A protein surface that mixes greasy side chains with polar and charged ones sets a binder two tasks at once: cover the nonpolar parts, and leave no polar group buried without a partner. This site on the bacterial ribosomal processing cysteine protease Prp is such a mixture, spread over helices, strands and loops. The binder is a nanobody. All complexes here are modeled, so both structures and binding outcomes are predictions rather than measurements.

Target sequence: MLKVRFREDGRGRLSSFSAEGHVEYAVETDDVVCAAASAILQAAWLGLQEHLQIAVEAERSPGTLRLRWGEDGRASREAQAVLGTARLAIETLARQYPQNIAVSTARD

Starting nanobody: QVQLVESGGGLVQPGRSLRLSCAASGYNLDMYDVAWYRQAPGKQRELVASIDIMLYTKYADSVKGRFTISRDNGKNTVYLQMNSLKPEDTAVYYCNVEGGRYWGQGTQVTVSS

The two are predicted to dock like this:
Amino acid sequence: MLKVRFREDGRGRLSSFSAEGHVEYAVETDDVVCAAASAILQAAWLGLQEHLQIAVEAERSPGTLRLRWGEDGRASREAQAVLGTARLAIETLARQYPQNIAVSTARD
Amino acid sequence: QVQLVESGGGLVQPGRSLRLSCAASGYNLDMYDVAWYRQAPGKQRELVASIDIMLYTKYADSVKGRFTISRDNGKNTVYLQMNSLKPEDTAVYYCNVEGGRYWGQGTQVTVSS
Repeated sequence: MLKVRFREDGRGRLSSFSAEGHVEYAVETDDVVCAAASAILQAAWLGLQEHLQIAVEAERSPGTLRLRWGEDGRASREAQAVLGTARLAIETLARQYPQNIAVSTARD
Repeated sequence: QVQLVESGGGLVQPGRSLRLSCAASGYNLDMYDVAWYRQAPGKQRELVASIDIMLYTKYADSVKGRFTISRDNGKNTVYLQMNSLKPEDTAVYYCNVEGGRYWGQGTQVTVSS
């Protein structure tokens, strides 16, 4: 089960996301659903950092990825569109594969 | 300018180990899936192993249980640990990013019986 959590700040702007699985370091998987989720999250990371030049703080260990960004990402309409699209895509995938992906949004 | 440089190849006896490295400059590997491919003389290039941004891995059946792909967080480097080497593993090994967009020059691995 991959668990994806988005976080909104007090103004409802997306401020971070995390993804966490049950898996240990260097885990092998043939699960195409997990690969699709990883690709969606990668697209959000690229959109922020490579396309929009927004600094992203990343923390990573086997099966775990946490990304956060500062006011530049929270205040940018373009960044929020990238992040909002990624959230919609993850939510759609989670509805199709509820045994593989869980998604939630928490608010400060 | 993006450059990927493979290293760690060599001539080894069957049953021994090698560790290959793929180091990048001008490019942040942490944000991309990275794969190792190999090509033996007269054969097509084949996928050996891949690792995604979540550290999930995939392996060719011929190397499962013997090879391990990994990332070194913060060093912009990906590794291929190759244990229990066989003559059939003899090939030039390449690292690759973005589904073939960037390739290294390759490193030769020769396993002689």

Residues are numbered sequentially along each chain, with no antibody scheme. At the start, the nanobody's CDR1 loop lies against the target helix bearing W45 and L46, while CDR2 reaches target A19, S38 and L65. Each mutant is made from the best design so far and compared with it.

The first mutation, D30W, replaces a CDR1 aspartate that forms a salt bridge and a backbone hydrogen bond with target R60. The mutant is predicted to bind far worse. It has no reliable modeled pose, so the cause is uncertain, though trading a charge partner for a bulky ring is a plausible one.

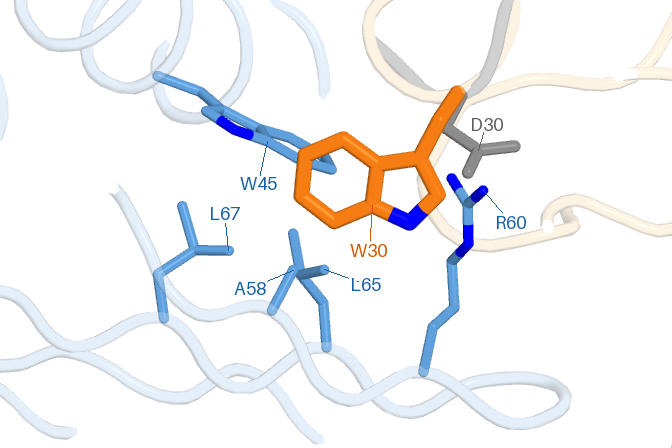
D30W laid onto the earlier design's pose, with the old side chain gray, the new one orange, and target residues including W45 and R60 blue. In every panel, a dashed line is a polar contact in that particular model; some don't hold up in repeat predictions, and the text doesn't count them.

M54L alters a CDR2 methionine that rests on target A19, S38 and L65 and shares a backbone hydrogen bond with G63. Predicted affinity increases, and the mutation is kept. Leucine holds the same packing partners and adds target L2, suggesting that its compact, branched shape suits this largely nonpolar pocket.

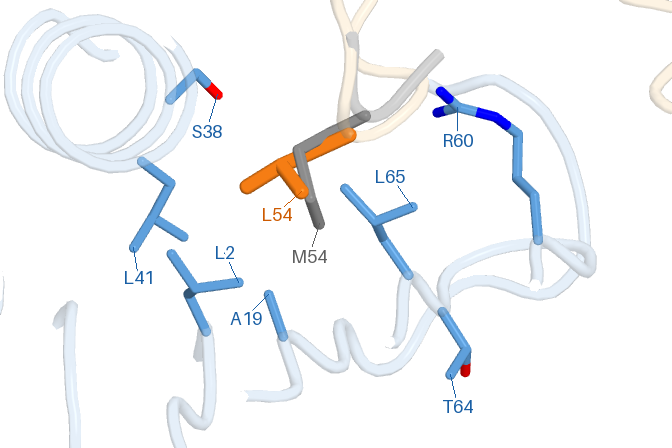
M54L among target L2, A19, S38, L41 and L65.

In CDR1, M31L makes the same swap at a methionine lying along target W45, L46 and Q49. The result is a large predicted loss. Leucine still meets W45 and L46 but exchanges Q49 for E50, and binder T57 loses its hydrogen bonds to target V27. A flexible, unbranched chain may follow this helix surface more easily.

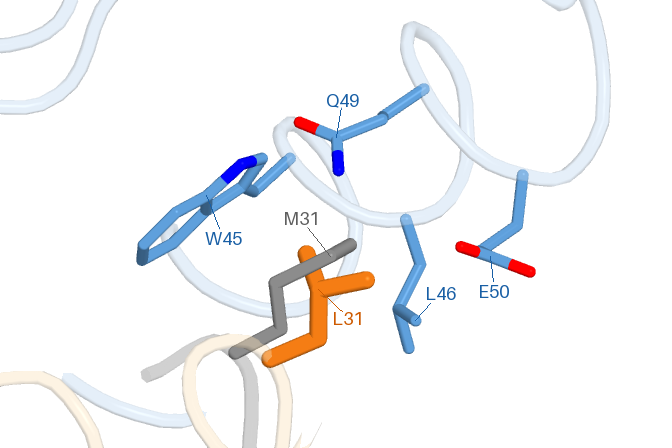
M31L beside target W45, L46, Q49 and E50.

Y32F/Y56T changes two tyrosines, the first touching target L46 from CDR1 and the second touching T29 and C34 from CDR2. This mutant ranks far lower. It cannot be placed on the target with confidence, and the effects of the two mutations cannot be separated.

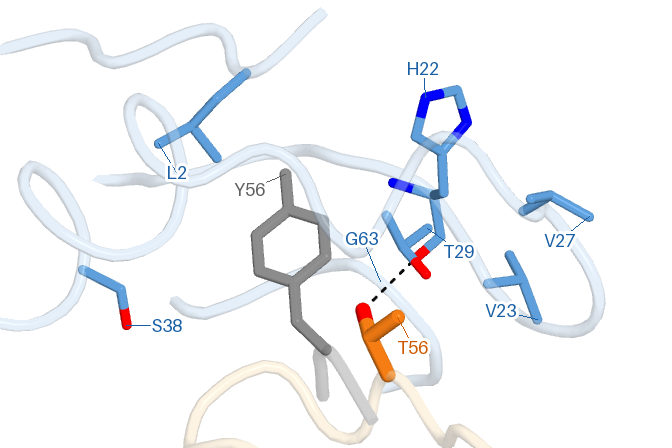
Y56T with target V23, V27, T29 and S38.

D52E/Y56N lengthens the CDR2 aspartate that hydrogen bonds to target S38 and shrinks the tyrosine on target T29 and C34. The pair is predicted to be strongly deleterious. Binder E52 only grazes target A35 and S38, and N56 scarcely reaches C34 and S38. The lost hydrogen bond and the lost ring packing could both contribute.

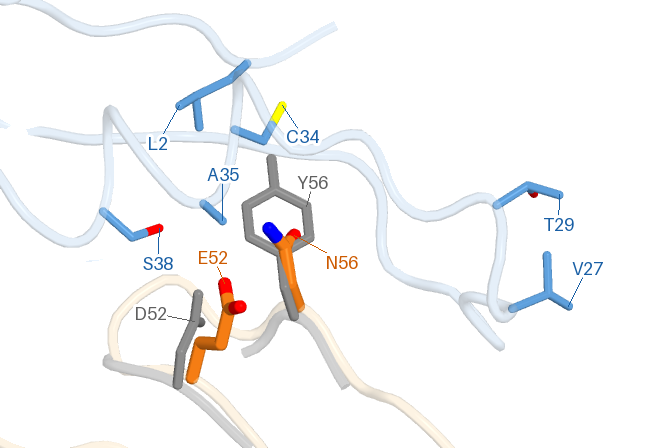
D52E/Y56N near target T29, C34, A35 and S38.

D52N/L55F removes the charge from that same partner of target S38 and enlarges a CDR2 leucine that only brushes target A26, V27 and R60. The mutant is predicted to bind better, and both mutations carry forward. Binder N52 keeps the bond to S38, while F55 spreads across target L2, A19, E20, G21, V23, G63 and T64. Binder L54 gains a backbone hydrogen bond to target R60, although T57 loses its bonds to target V27 and E28. The newly seated ring is an appealing explanation, but neither mutation is tested alone.

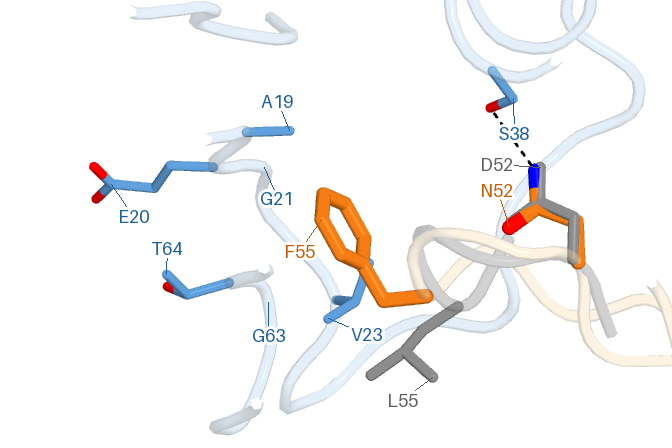
D52N/L55F with target A19, E20, G21, V23, S38 and G63.

Y59F takes the hydroxyl off a CDR2 tyrosine that has no lasting contact with the target. It is predicted to be neutral and is not kept. The phenylalanine skims target A26 and E28, and binder T57 gains a backbone hydrogen bond with target T29. The hydroxyl probably lies too far out to matter.

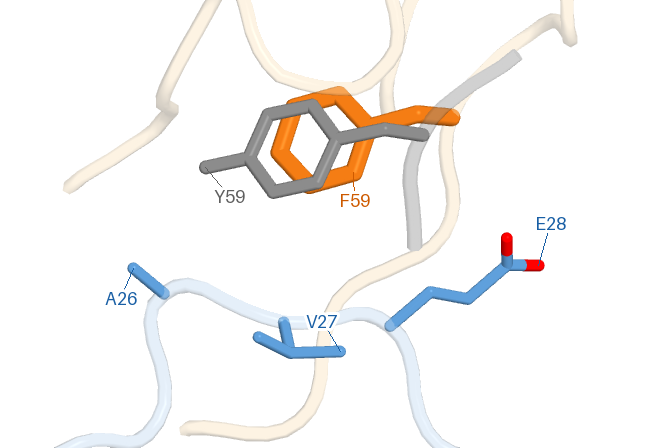
Y59F near target A26, V27 and E28.

F55Y adds a hydroxyl to the ring seated among target L2, A19, G21 and their neighbors. Predicted affinity decreases sharply. The binder shifts, the tyrosine lies on target R60 and P62 instead, and binder L54 loses its backbone bond to R60. The phenylalanine's niche seems to offer no room or partner for a polar tip.

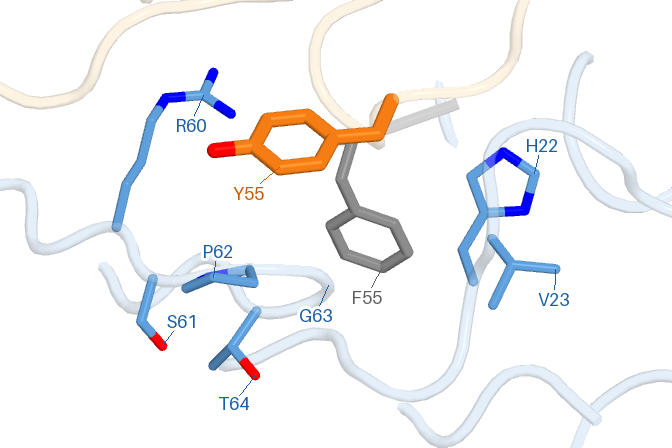
F55Y with target V23, R60, P62 and G63.

I53Y/Y59I replaces a CDR2 isoleucine that sits against target S38 and Q42, along with the outlying tyrosine at 59. The mutant is predicted to bind much worse. Binder Y53 hydrogen bonds to the backbone of target S38 and Q42 and reaches W45 and L65, but L54 loses target L2 and F55 loses A19. The big ring may gain its contacts at its neighbors' expense, though Y59I could share the blame.

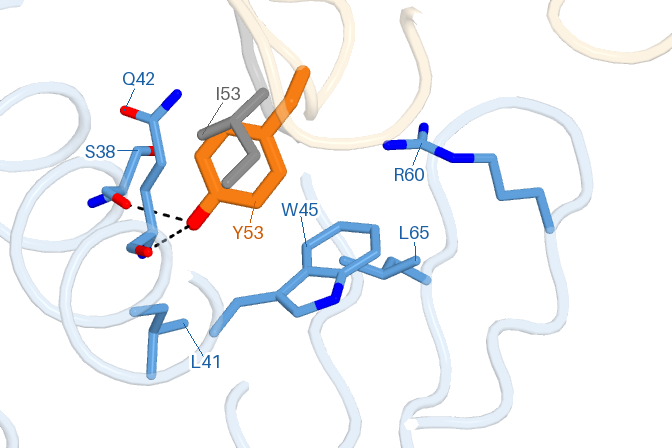
I53Y among target S38, Q42, W45 and L65.

L54Y puts a tyrosine in place of the leucine nestled among target L2, A19, S38, L41 and L65. A large predicted loss follows. No dependable pose emerges, so it is only an inference that the pocket cannot take a long ring with a polar end.

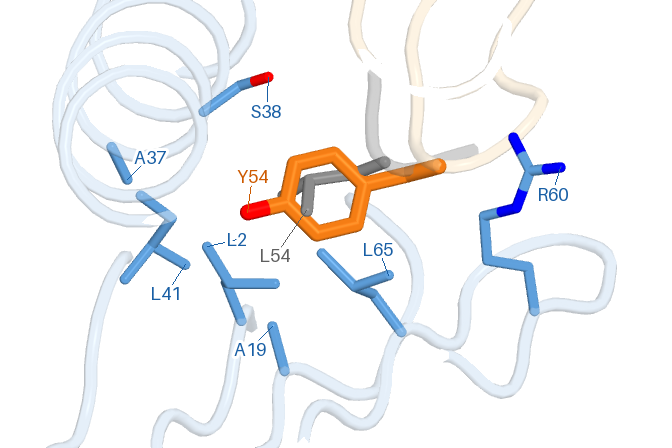
L54Y with target L2, A19, S38, L41 and L65.

L54F offers the same leucine pocket a ring with no hydroxyl. It ranks far lower as well. Phenylalanine keeps most of leucine's partners and reaches target A37, but gives up L2. Since this side chain is entirely nonpolar, size or shape is the likely problem.

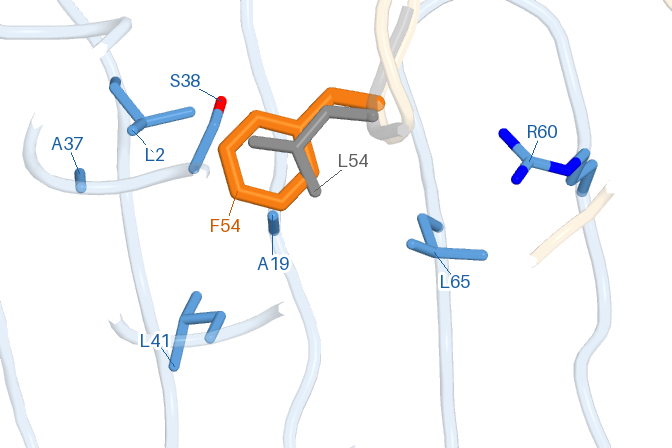
L54F with target L2, A19, A37, L41 and L65.

Y56R introduces a positive charge where the binder's tyrosine leans on target C34. The mutation is predicted to be highly deleterious. Arginine touches target A35 instead, and its flexible, charged chain is probably a poor substitute for an aromatic face against this helix.

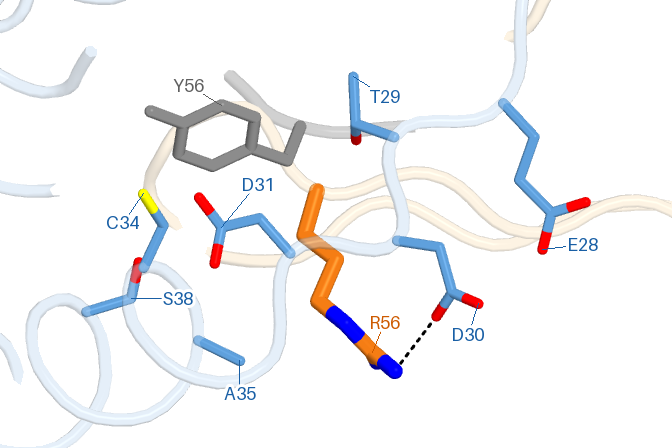
Y56R near target D31, C34, A35 and S38.

Y56K swaps that tyrosine on target C34 for lysine. Predicted affinity falls steeply, and the model finds no convincing placement. Target E28 and D31 are nearby, yet the two basic mutants suggest that neighboring acids are not enough to make a positive charge worthwhile.

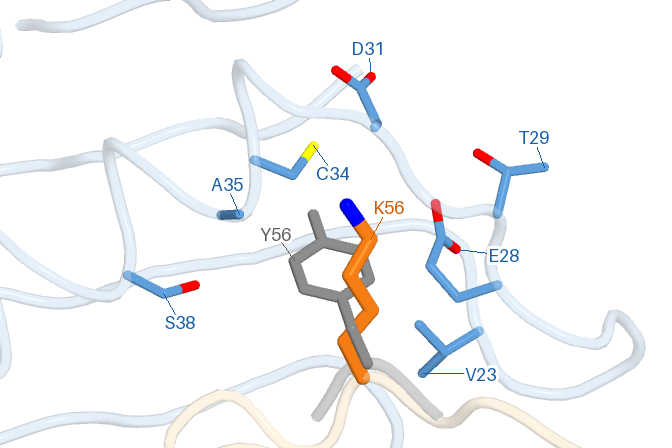
Y56K laid onto the earlier design's pose, near target E28, D31 and C34.

I53V trims one carbon from the isoleucine that contacts target S38 and Q42 and bonds through its backbone to R60. This brings a predicted gain, and the mutation joins the best design so far. Valine keeps those interactions and adds target W45, while binder L54 loses touch with target L65. A smaller side chain gaining a partner suggests that the loop settles more comfortably against the helix.

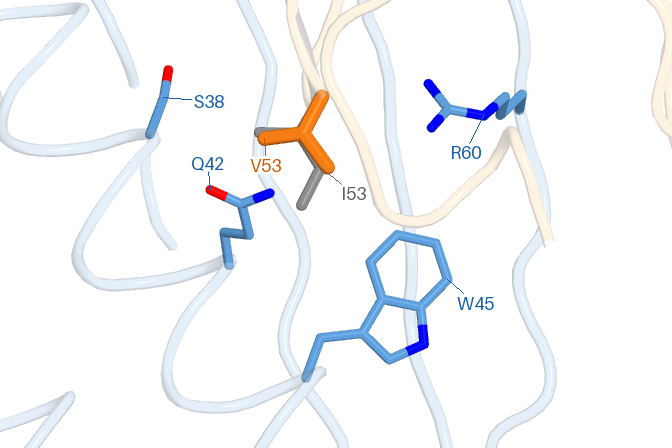
I53V beside target S38, Q42, W45 and R60.

V53D places a carboxylate where valine now meets target S38, Q42 and W45. The mutant is predicted to bind far worse, and its pose is unresolved. Stripping water from a charge in this snug spot probably costs more than nearby target R60 could repay.

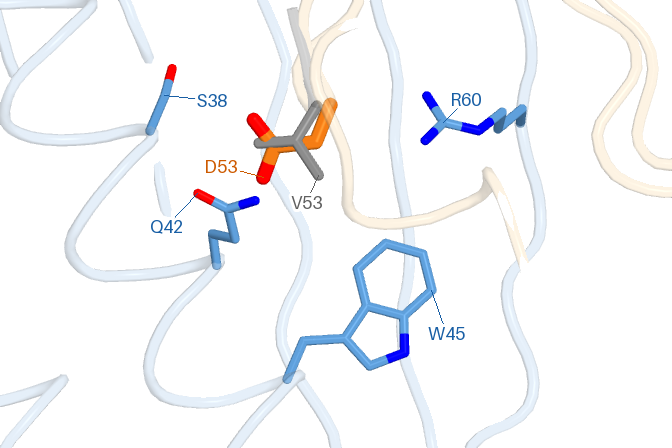
V53D laid onto the earlier design's pose, with target S38, Q42, W45 and R60.

V53F/L54M enlarges the same valine and restores methionine where leucine touches target L2, A19, S38 and L41. The combination ranks much lower. Binder F53 adds target L41 and L65, but M54 retains only A19 and S38. Binder N52 also loses its hydrogen bond, and F55 slips off target L2 and A19. As with I53Y, a ring at 53 may unseat its neighbors, although again a second mutation clouds the reading.

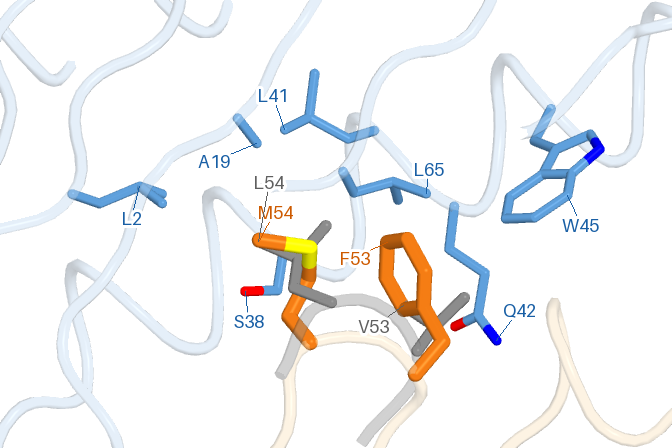
V53F/L54M among target L2, A19, S38, L41, W45 and L65.

L54Q brings an amide into the pocket where leucine contacts target L2, A19, S38 and L41. The predicted loss is large, with no trustworthy pose to inspect. Glutamine is close to leucine in size, so burying its polar end among hydrocarbon side chains is the likely penalty.

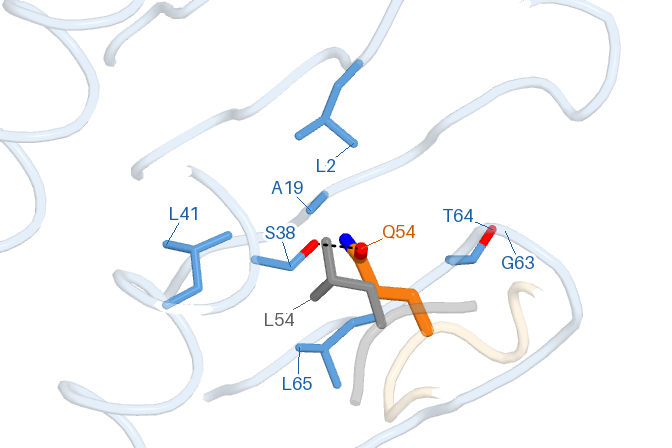
L54Q with target L2, A19, S38 and L41.

F55T/Y56M replaces adjacent rings, one in the niche around target A19 and G21, the other now on target V23, Y25 and C34. Predicted affinity decreases greatly. Binder T55 hydrogen bonds to target R60 and G63, and M56 touches L2, Y25 and C34, while binder N52 loses its bond to target S38 and V53 its packing there. The new polar contacts apparently do not replace the aromatic packing, though either mutation could be responsible.

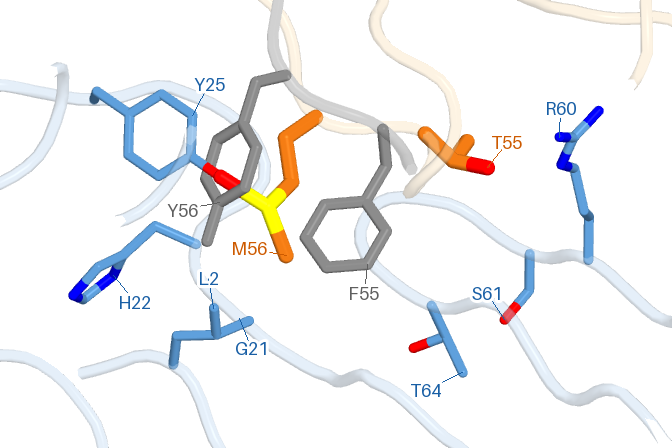
F55T/Y56M near target L2, G21, Y25 and R60.

K58V shortens a CDR2 lysine that lies against target Y25. The mutant is predicted to bind worse, though the loss is milder than the others. Valine makes only glancing contact with target E28 and T29, and may simply be too short to reach the tyrosine ring.

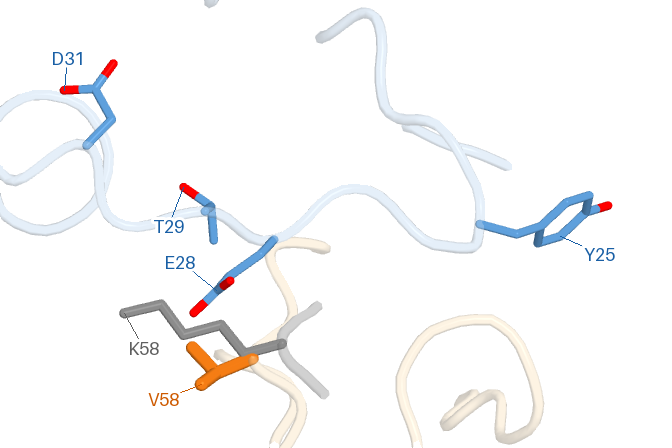
K58V near target Y25, E28, T29 and D31.

The best design overall is D52N/I53V/M54L/L55F, with all of its mutations in one stretch of CDR2. It is predicted to bind far better than the starting nanobody, and its interface is modeled with confidence.

Final sequence: QVQLVESGGGLVQPGRSLRLSCAASGYNLDMYDVAWYRQAPGKQRELVASINVLFYTKYADSVKGRFTISRDNGKNTVYLQMNSLKPEDTAVYYCNVEGGRYWGQGTQVTVSS

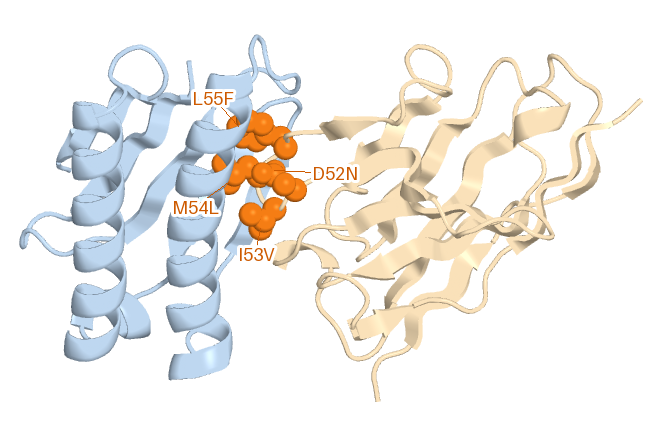
The whole final complex, with the target pale blue, the binder pale orange and the side chains that differ from the start as orange spheres.

Against this site, the predictions favor a CDR2 with closely sized nonpolar side chains. Position 53 does best with a small valine against target S38, Q42 and W45. Position 54 prefers leucine in the pocket of target L2, A19 and L41, and position 55 prefers phenylalanine across target A19, G21, V23 and G63. Flanking them, the favored design has an asparagine at 52 bonding to target S38, a tyrosine at 56 on target V23, Y25 and C34, and a long lysine at 58 on Y25. In CDR1, the predictions support keeping D30 paired with target R60 and M31 along target W45 and L46.

They disfavor a negative charge at 53, rings or an amide at 54, a hydroxyl on the ring at 55 and a positive charge at 56. Rings at 53 also look risky, though they appear only in double mutants. Extra contacts at one position are no guarantee of a predicted gain, especially when the residues next door lose theirs.